How can a nanobody grip a surface where greasy side chains lie beside charged ones? It has to cover the former without leaving the latter buried and unpaired. That is the problem posed by this site on an EthD domain-containing protein from Bacillales. All structures and binding outcomes here are computed, and none is measured.

Target: MAKFIVLYEEPNDKDGFEKHYMDVHIPLVNELPDIKRTSLDRVVNADNAKSAFYLHVEIEYEDLATLNASLSSPAGQKVKEDAVNLAPFLQAPPQILITD

Starting nanobody: QVQLQESGGGLVQAGGSLRLSCVASGRSMEDAFTVWFRQAPGKERKFVAAIARRKIKYAESVKGRFTISRDNAKNTVHLQMNSLKPEDTAVYYCHSAFGPGYLWYWGKGTQVTVSS

Predicted structure:
Amino acid sequence: MAKFIVLYEEPNDKDGFEKHYMDVHIPLVNELPDIKRTSLDRVVNADNAKSAFYLHVEIEYEDLATLNASLSSPAGQKVKEDAVNLAPFLQAPPQILITD
Amino acid sequence: QVQLQESGGGLVQAGGSLRLSCVASGRSMEDAFTVWFRQAPGKERKFVAAIARRKIKYAESVKGRFTISRDNAKNTVHLQMNSLKPEDTAVYYCHSAFGPGYLWYWGKGTQVTVSS
Repeated sequence: MAKFIVLYEEPNDKDGFEKHYMDVHIPLVNELPDIKRTSLDRVVNADNAKSAFYLHVEIEYEDLATLNASLSSPAGQKVKEDAVNLAPFLQAPPQILITD
Repeated sequence: QVQLQESGGGLVQAGGSLRLSCVASGRSMEDAFTVWFRQAPGKERKFVAAIARRKIKYAESVKGRFTISRDNAKNTVHLQMNSLKPEDTAVYYCHSAFGPGYLWYWGKGTQVTVSS
């Protein structure tokens, strides 16, 4: 089981971020091949964190090879390109974790 | 190790121009999502410009004055800053994301100082 995890810090423009993320970005993410599960969790509290985290996104895959192939696909390129549209709402790039 | 280096900052009078460069050793910038942020003393970091493939976005405060571009032959992203104003004074940071390997360097940045 491999996971692609994205942590967003508090956006400068929450309403703009939420609208674009839910209306555009998530549909693109759902086109990624071979996803086992996707979860979106808004951060309520973060003890001992140096960042003001806002949104935790997790995409689960069967294994690391499947994860890498999915993210390198044409659908993965569309997701990456859409991050350009998210950047104006953010104070910092998202933090990314890959777990196996 | 992969490193992300900013350069091209300096002191310039209002109305002048500077060209910032961002290069990553060991990674291609061609497929990267590359973002410039800036941070003035005592302020939060603010978005300036972003580029991924052919998609480009600018902060409203810099539209028409700044141009972001990518030179694939040199594996470099540039930020051309024209008609500089004192309020553009800040440390400028370049960050890249989304590609083979994840390049998250909190680099030292490059100082841009615009005198009135």

Numbering runs sequentially along each chain, without an antibody scheme. Each step mutates the parent, the best design so far, which is replaced only when a variant improves on it.

## Step 1: Three neighbours in CDR2

Are A50L, I51F and A52M predicted to make the binder stickier? No, less sticky. All three original residues graze the target's Val84, and Ala50 also brushes its Ala87. Enlarging them together may crowd that helix, but the variant has no reliable pose to inspect.

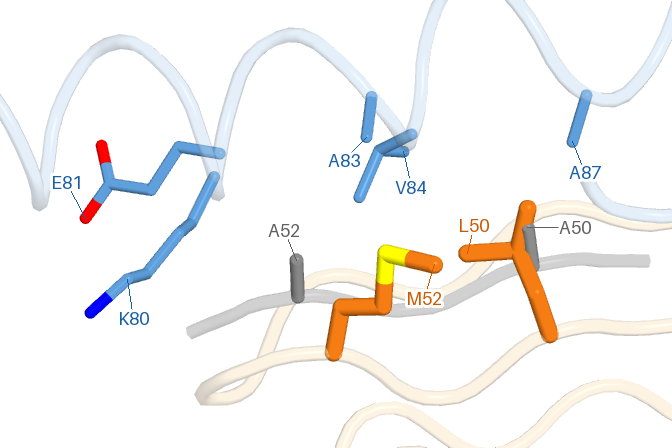
A52M and A50L near target Val84 and Ala87, with old side chains gray, new ones orange and target residues blue. Only one of the repeated predictions is pictured each time, with dashes for its possible hydrogen bonds; a bond that most other predictions lack is treated as absent in the text.

## Step 2: Asp31 and Trp104

Would ordering D31Y with W104M be cause for regret? Probably; predicted binding gets worse. In the parent, Asp31 makes a backbone hydrogen bond with target Lys80, while Trp104 rests on target Pro93, Pro94 and Ile96. Flexible methionine may replace that flat ring poorly, though the variant's placement is uncertain.

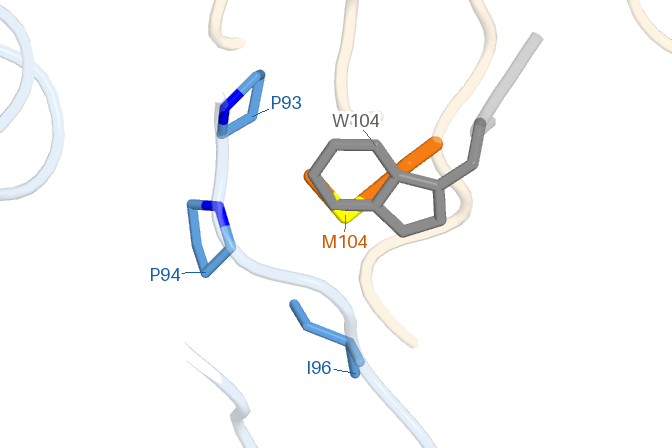
W104M beside target Pro93, Pro94 and Ile96.

## Step 3: Charges in CDR2

Is the A52K, R53D variant expected to bind more tightly than the parent? No, less tightly. Arg53 forms a salt bridge with target Glu81, which aspartate could repel, and Lys52 would bring charge near the target's greasy Val84. With no dependable pose, both explanations are guesses.

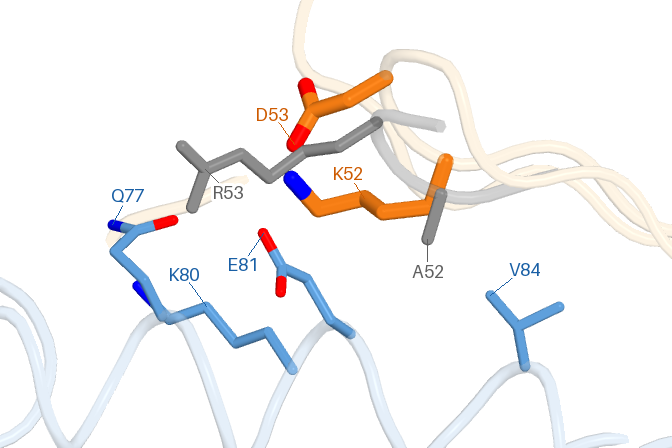
R53D and A52K near target Glu81 and Val84.

## Step 4: Ala50 and Gly99

Does modelled binding get better with A50S and G99F? No, worse. Ala50 lies lightly against target Val84 and Ala87, and Gly99 skims target Lys80. A hydroxyl may suit the first spot poorly, or a ring may crowd the second; the variant cannot be placed with confidence.

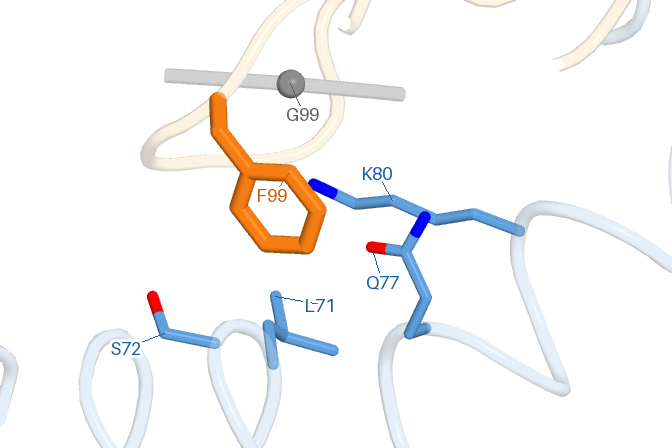
G99F near target Leu71, Gln77 and Lys80.

## Step 5: Two aromatic residues

What happens to predicted binding with F33Y and Y102L? It likely stays put. Phe33 packs against target Ala83 and Val84, whereas tyrosine only grazes Lys80 and Val84. In CDR3, position 102 trades the target's Phe4 for its Lys80 and Ile96, and Asp31 loses its hydrogen bond. Gains and losses may cancel.

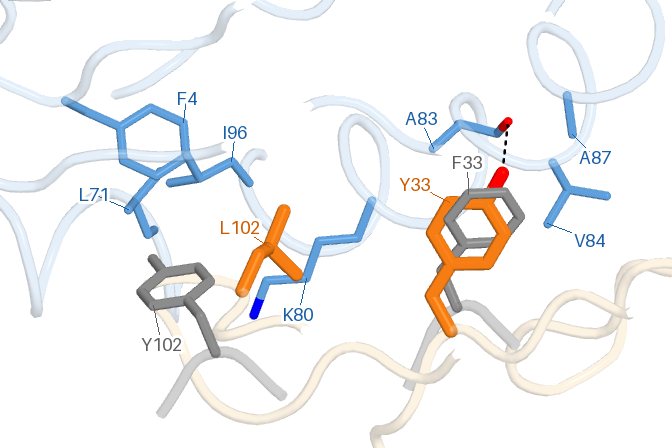
F33Y and Y102L among target Phe4, Lys80, Val84 and Ile96.

## Step 6: Ala32 and Trp104

Would dropping A32Y with W104M from the panel mean missing a better binder? No, predicted binding declines. Ala32 has only a glancing contact with target Lys80, and no trustworthy pose emerges for the variant. Both W104M variants fare worse, casting suspicion on removing the ring from the target's prolines, though neither isolates that mutation.

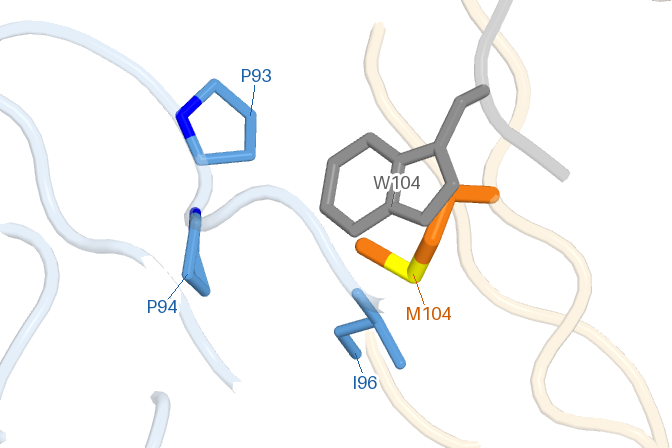
W104M, laid onto the parent's pose, by target Pro93, Pro94 and Ile96.

## Step 7: Ile56 and Tyr102

Should I56G and Y102H make the binder stickier? No, it is predicted to be less sticky. Ile56 hardly meets target Val84, but glycine could loosen CDR2. Histidine offers target Phe4 a smaller, more polar ring than Tyr102 does. The pose is too uncertain to separate these possibilities.

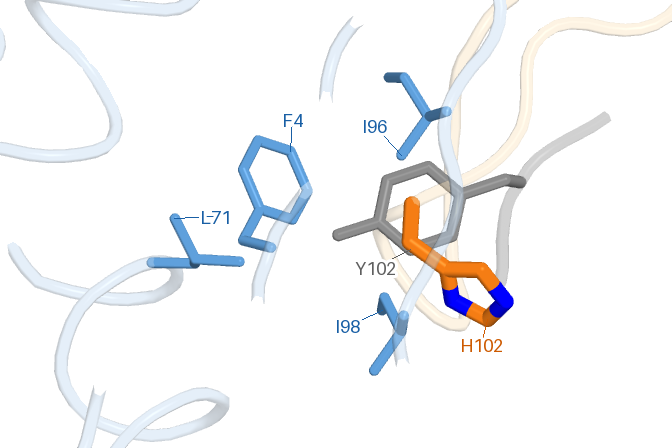
Y102H, laid onto the parent's pose, near target Phe4, Leu71 and Ile96.

## Step 8: Phe33 and Tyr102

Would F33I with Y102W be a regrettable order? No, predicted binding improves greatly, and this becomes the parent. Where Tyr102 packs against only Phe4 of the target, tryptophan also reaches Leu71, Gly76, Val79 and Lys80, suggesting that it fills a largely hydrophobic pocket.

Position 33 shifts from target Ala83 and Val84 to Lys80 and Glu81, whose carbon stems can accommodate isoleucine. Framework Glu44 gains packing on target Gln91, while Asp31 loses its hydrogen bond. The two mutations share the credit.

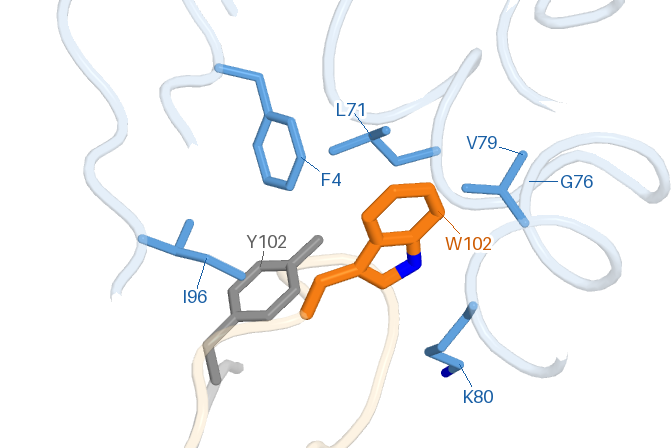
Y102W, with the old binder laid onto the new pose, among target Phe4, Leu71, Gly76, Val79 and Lys80.

## Step 9: Lys57 and Pro100

Is the K57D, P100Y variant predicted to bind more tightly? No, far less tightly. Lys57 leans on target Val84, and Pro100 brushes target Leu71 and Ser72. Short, charged aspartate is a poor partner for valine, and tyrosine might disturb CDR3, but no credible pose shows the cause.

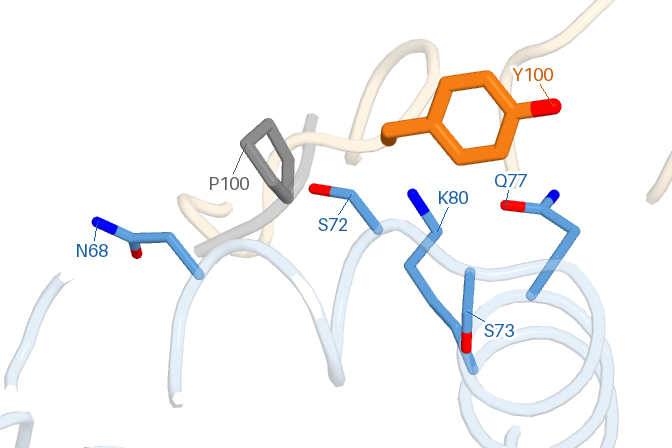
P100Y near target Ser72, Gln77 and Lys80.

## Step 10: Gly101 and Trp102

Is binding expected to be better with G101F and W102Y? No, about the same. Gly101 has no stable contact, whereas phenylalanine reaches target Leu67, Asn68 and Ile98. Of tryptophan's partners, tyrosine keeps only Lys80. One ring's new packing plausibly offsets the other's loss.

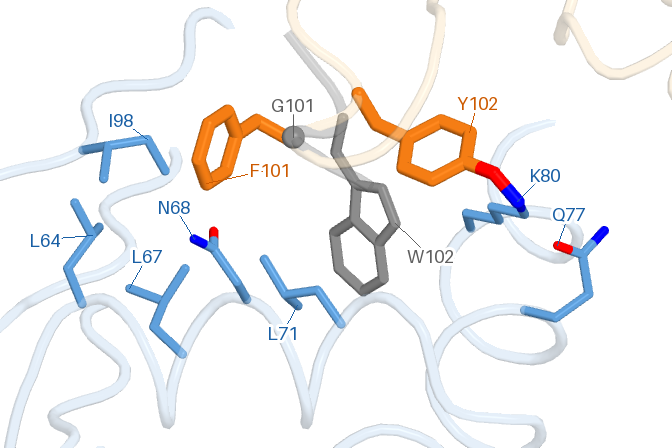
W102Y and G101F near target Leu67, Asn68, Lys80 and Ile98.

## Step 11: Lys57 and Trp102

How does computed binding respond to K57L and W102F? It likely stays level. Leucine keeps lysine's contact with target Val84 and adds Pro88. Phenylalanine packs against the same target residues as tryptophan, so a smaller nonpolar ring appears able to serve this pocket.

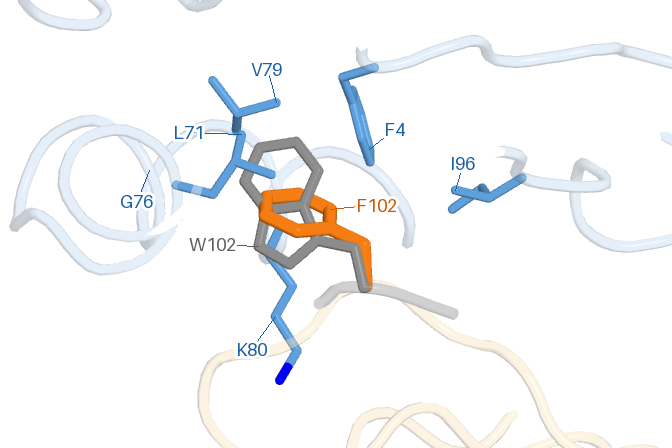
W102F among target Phe4, Leu71, Val79 and Lys80.

## Step 12: Two proline exchanges

Would skipping I33P with P100N forfeit a better binder? No, modelled binding declines. Pro33 keeps target Lys80 but gives up Glu81, and Asn100 grazes Lys80 instead of Leu71 and Ser72. Binder Lys55 gains target Asn85 and binder Ala97 gains a backbone hydrogen bond with Lys80, but Trp104 slips off target Pro94. Proline's constrained backbone at 33 may be the cost.

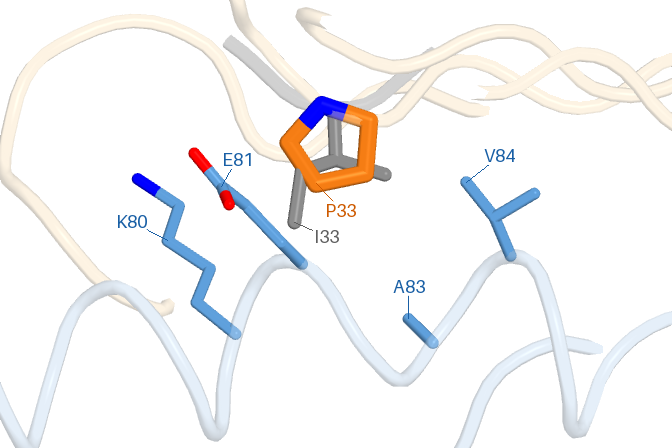
I33P beside target Lys80 and Glu81.

## Step 13: Two isoleucines

Do I33V and I51N make a stickier binder in the prediction? No, about equally sticky. Valine, branched like isoleucine, retains target Lys80 and Glu81, and position 51 still just brushes target Val84. New contacts, an Asp31 backbone hydrogen bond with target Gln77 and Ala52 packing on target Glu81, bring no net gain.

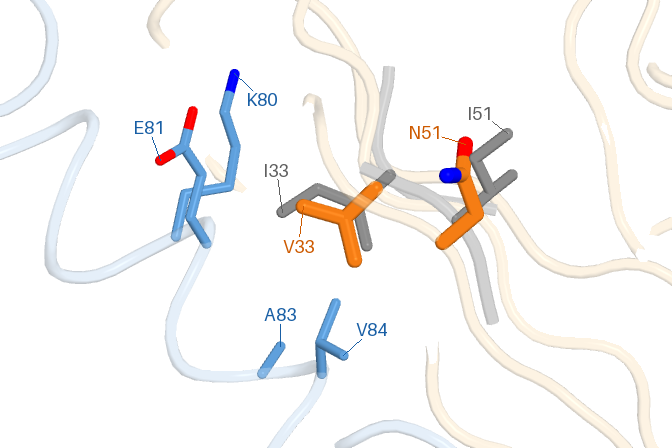
I33V and I51N near target Lys80, Glu81 and Val84.

## Step 14: Either side of Trp102

Is G101S with L103F an order to regret? No, it improves predicted binding and becomes the parent. Ser101 makes a backbone hydrogen bond with target Lys80 that glycine lacks. Phe103 extends leucine's contact with target Ile96 to Ile98, a broader nonpolar face on a hydrophobic strand. Either or both may account for the gain.

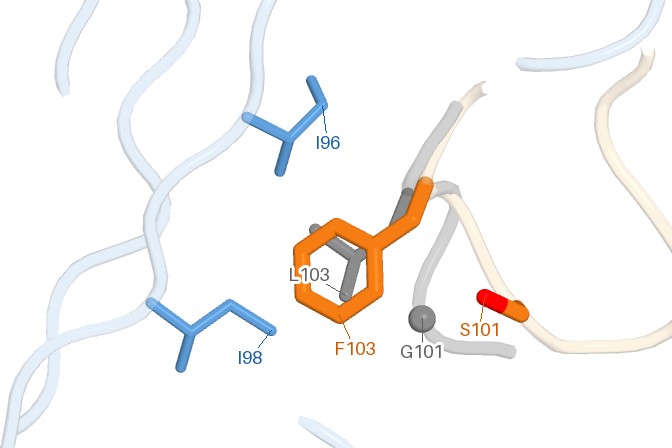
L103F and G101S, with target Ile96 and Ile98.

## Step 15: Ala50, Gly99 and Trp104

Is the A50V, G99W, W104L variant modelled to bind more tightly? No, much less tightly. Val50 packs against target Val84 and Ala87, and Trp99 against Leu71, Ser72, Gly76 and Lys80. Binder Asp31 and Lys57 also gain hydrogen bonds.

However, positions 99 and 101 lose their backbone hydrogen bonds with target Lys80, and Leu104 keeps target Pro94 while releasing Ala83 and Pro93. Framework Phe37 leaves target Leu90, and Glu44 loses its bond to target Asn12. The added bulk seems to come at the expense of more valuable contacts.

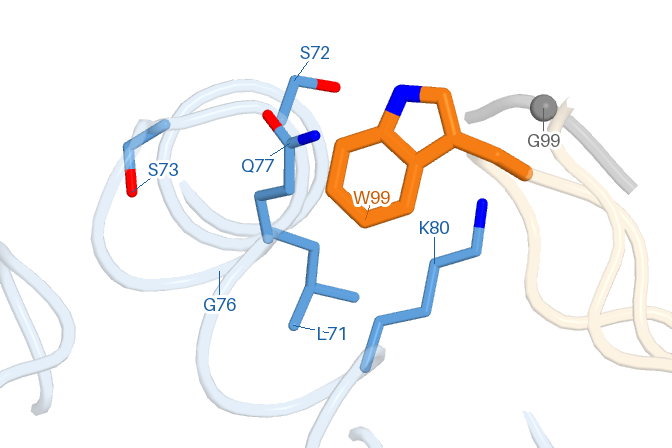
G99W against target Leu71, Ser72, Gly76 and Lys80.

## Step 16: Arg53, Lys55 and Gly99

Do R53V, K55R and G99S give better predicted binding? No, about the same. Arg53 has no persistent contact in this parent, so valine, grazing target Glu81, sacrifices little. Arg55 lies on target Val84 as lysine does. Ser99 skims target Gln77 and Lys80 without glycine's backbone hydrogen bond, which therefore seems dispensable here.

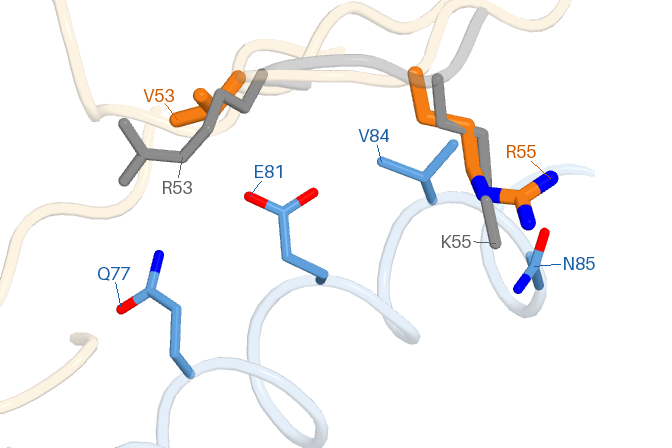
K55R and R53V near target Glu81 and Val84.

## Step 17: Ala52, Ala97 and Pro100

Where does predicted binding go with A52L, A97Q and P100N? It likely goes up, and this becomes the parent. Leu52 turns a slight touch on target Val84 into packing against Glu81 and Val84. Gln97 reaches target Lys80, where alanine has no lasting contact, while position 100 still only grazes it.

Binder Ile33 gains target Val84, Lys57 moves from Val84 to Pro88, and Phe103 loses Ile98. Fuller coverage of the helix probably helps, although no single mutation can be credited.

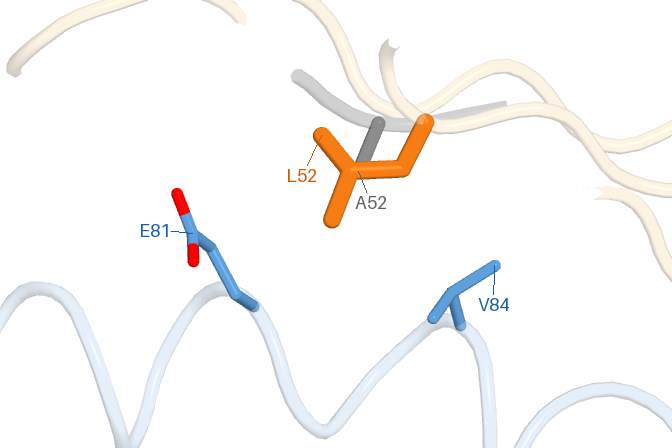
A52L beside target Glu81 and Val84.

## Step 18: Arg54 and Lys57

Would leaving out R54E with K57I mean missing a better binder? No, predicted binding is about the same. Neither residue at 54 holds the target, so reversing that charge plausibly matters little. Ile57 swaps target Asn85 and Pro88 for Val84, while binder Trp106 gains target Ala92 and Pro93 and Trp104 loses Ala83.

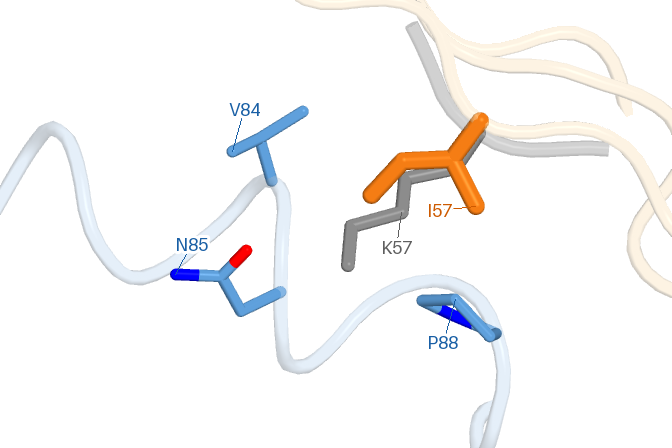
K57I near target Val84, Asn85 and Pro88.

## What the target wants

The best design comes from step 17 and carries F33I, A52L, A97Q, P100N, G101S, Y102W and L103F. It has a confidently modelled interface and is predicted to bind far better than the start.

Final nanobody: QVQLQESGGGLVQAGGSLRLSCVASGRSMEDAITVWFRQAPGKERKFVAAILRRKIKYAESVKGRFTISRDNAKNTVHLQMNSLKPEDTAVYYCHSQFGNSWFWYWGKGTQVTVSS

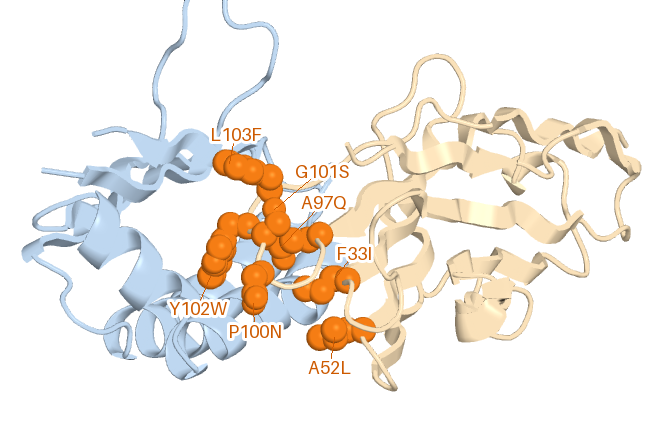
The final complex, target pale blue and binder pale orange, with side chains that differ from the start as orange spheres.

The predictions favor aromatic residues in CDR3: tryptophan or phenylalanine at 102 for the pocket around target Phe4, Leu71 and Val79, phenylalanine at 103 on Ile96, and tryptophan at 104 on Pro93 and Pro94. Along the target's helix, they favor branched aliphatic residues at 33 and 52 against Glu81 and Val84, with Gln97 packing on Lys80 and small residues at 99 and 101 allowing backbone hydrogen bonds to it.

The unmutated framework also carries the interface. Phe37 and Phe47 cover the target from Ala87 to Pro93, Glu44 bonds with its Asn12, and Arg45 pairs with its Glu9.

Variants predicted to bind worse include those that replace Trp104 or Ala50, or put a ring at 99, proline at 33, or aspartate at 53 or 57. Each of these comes with other mutations, so they are changes to avoid provisionally.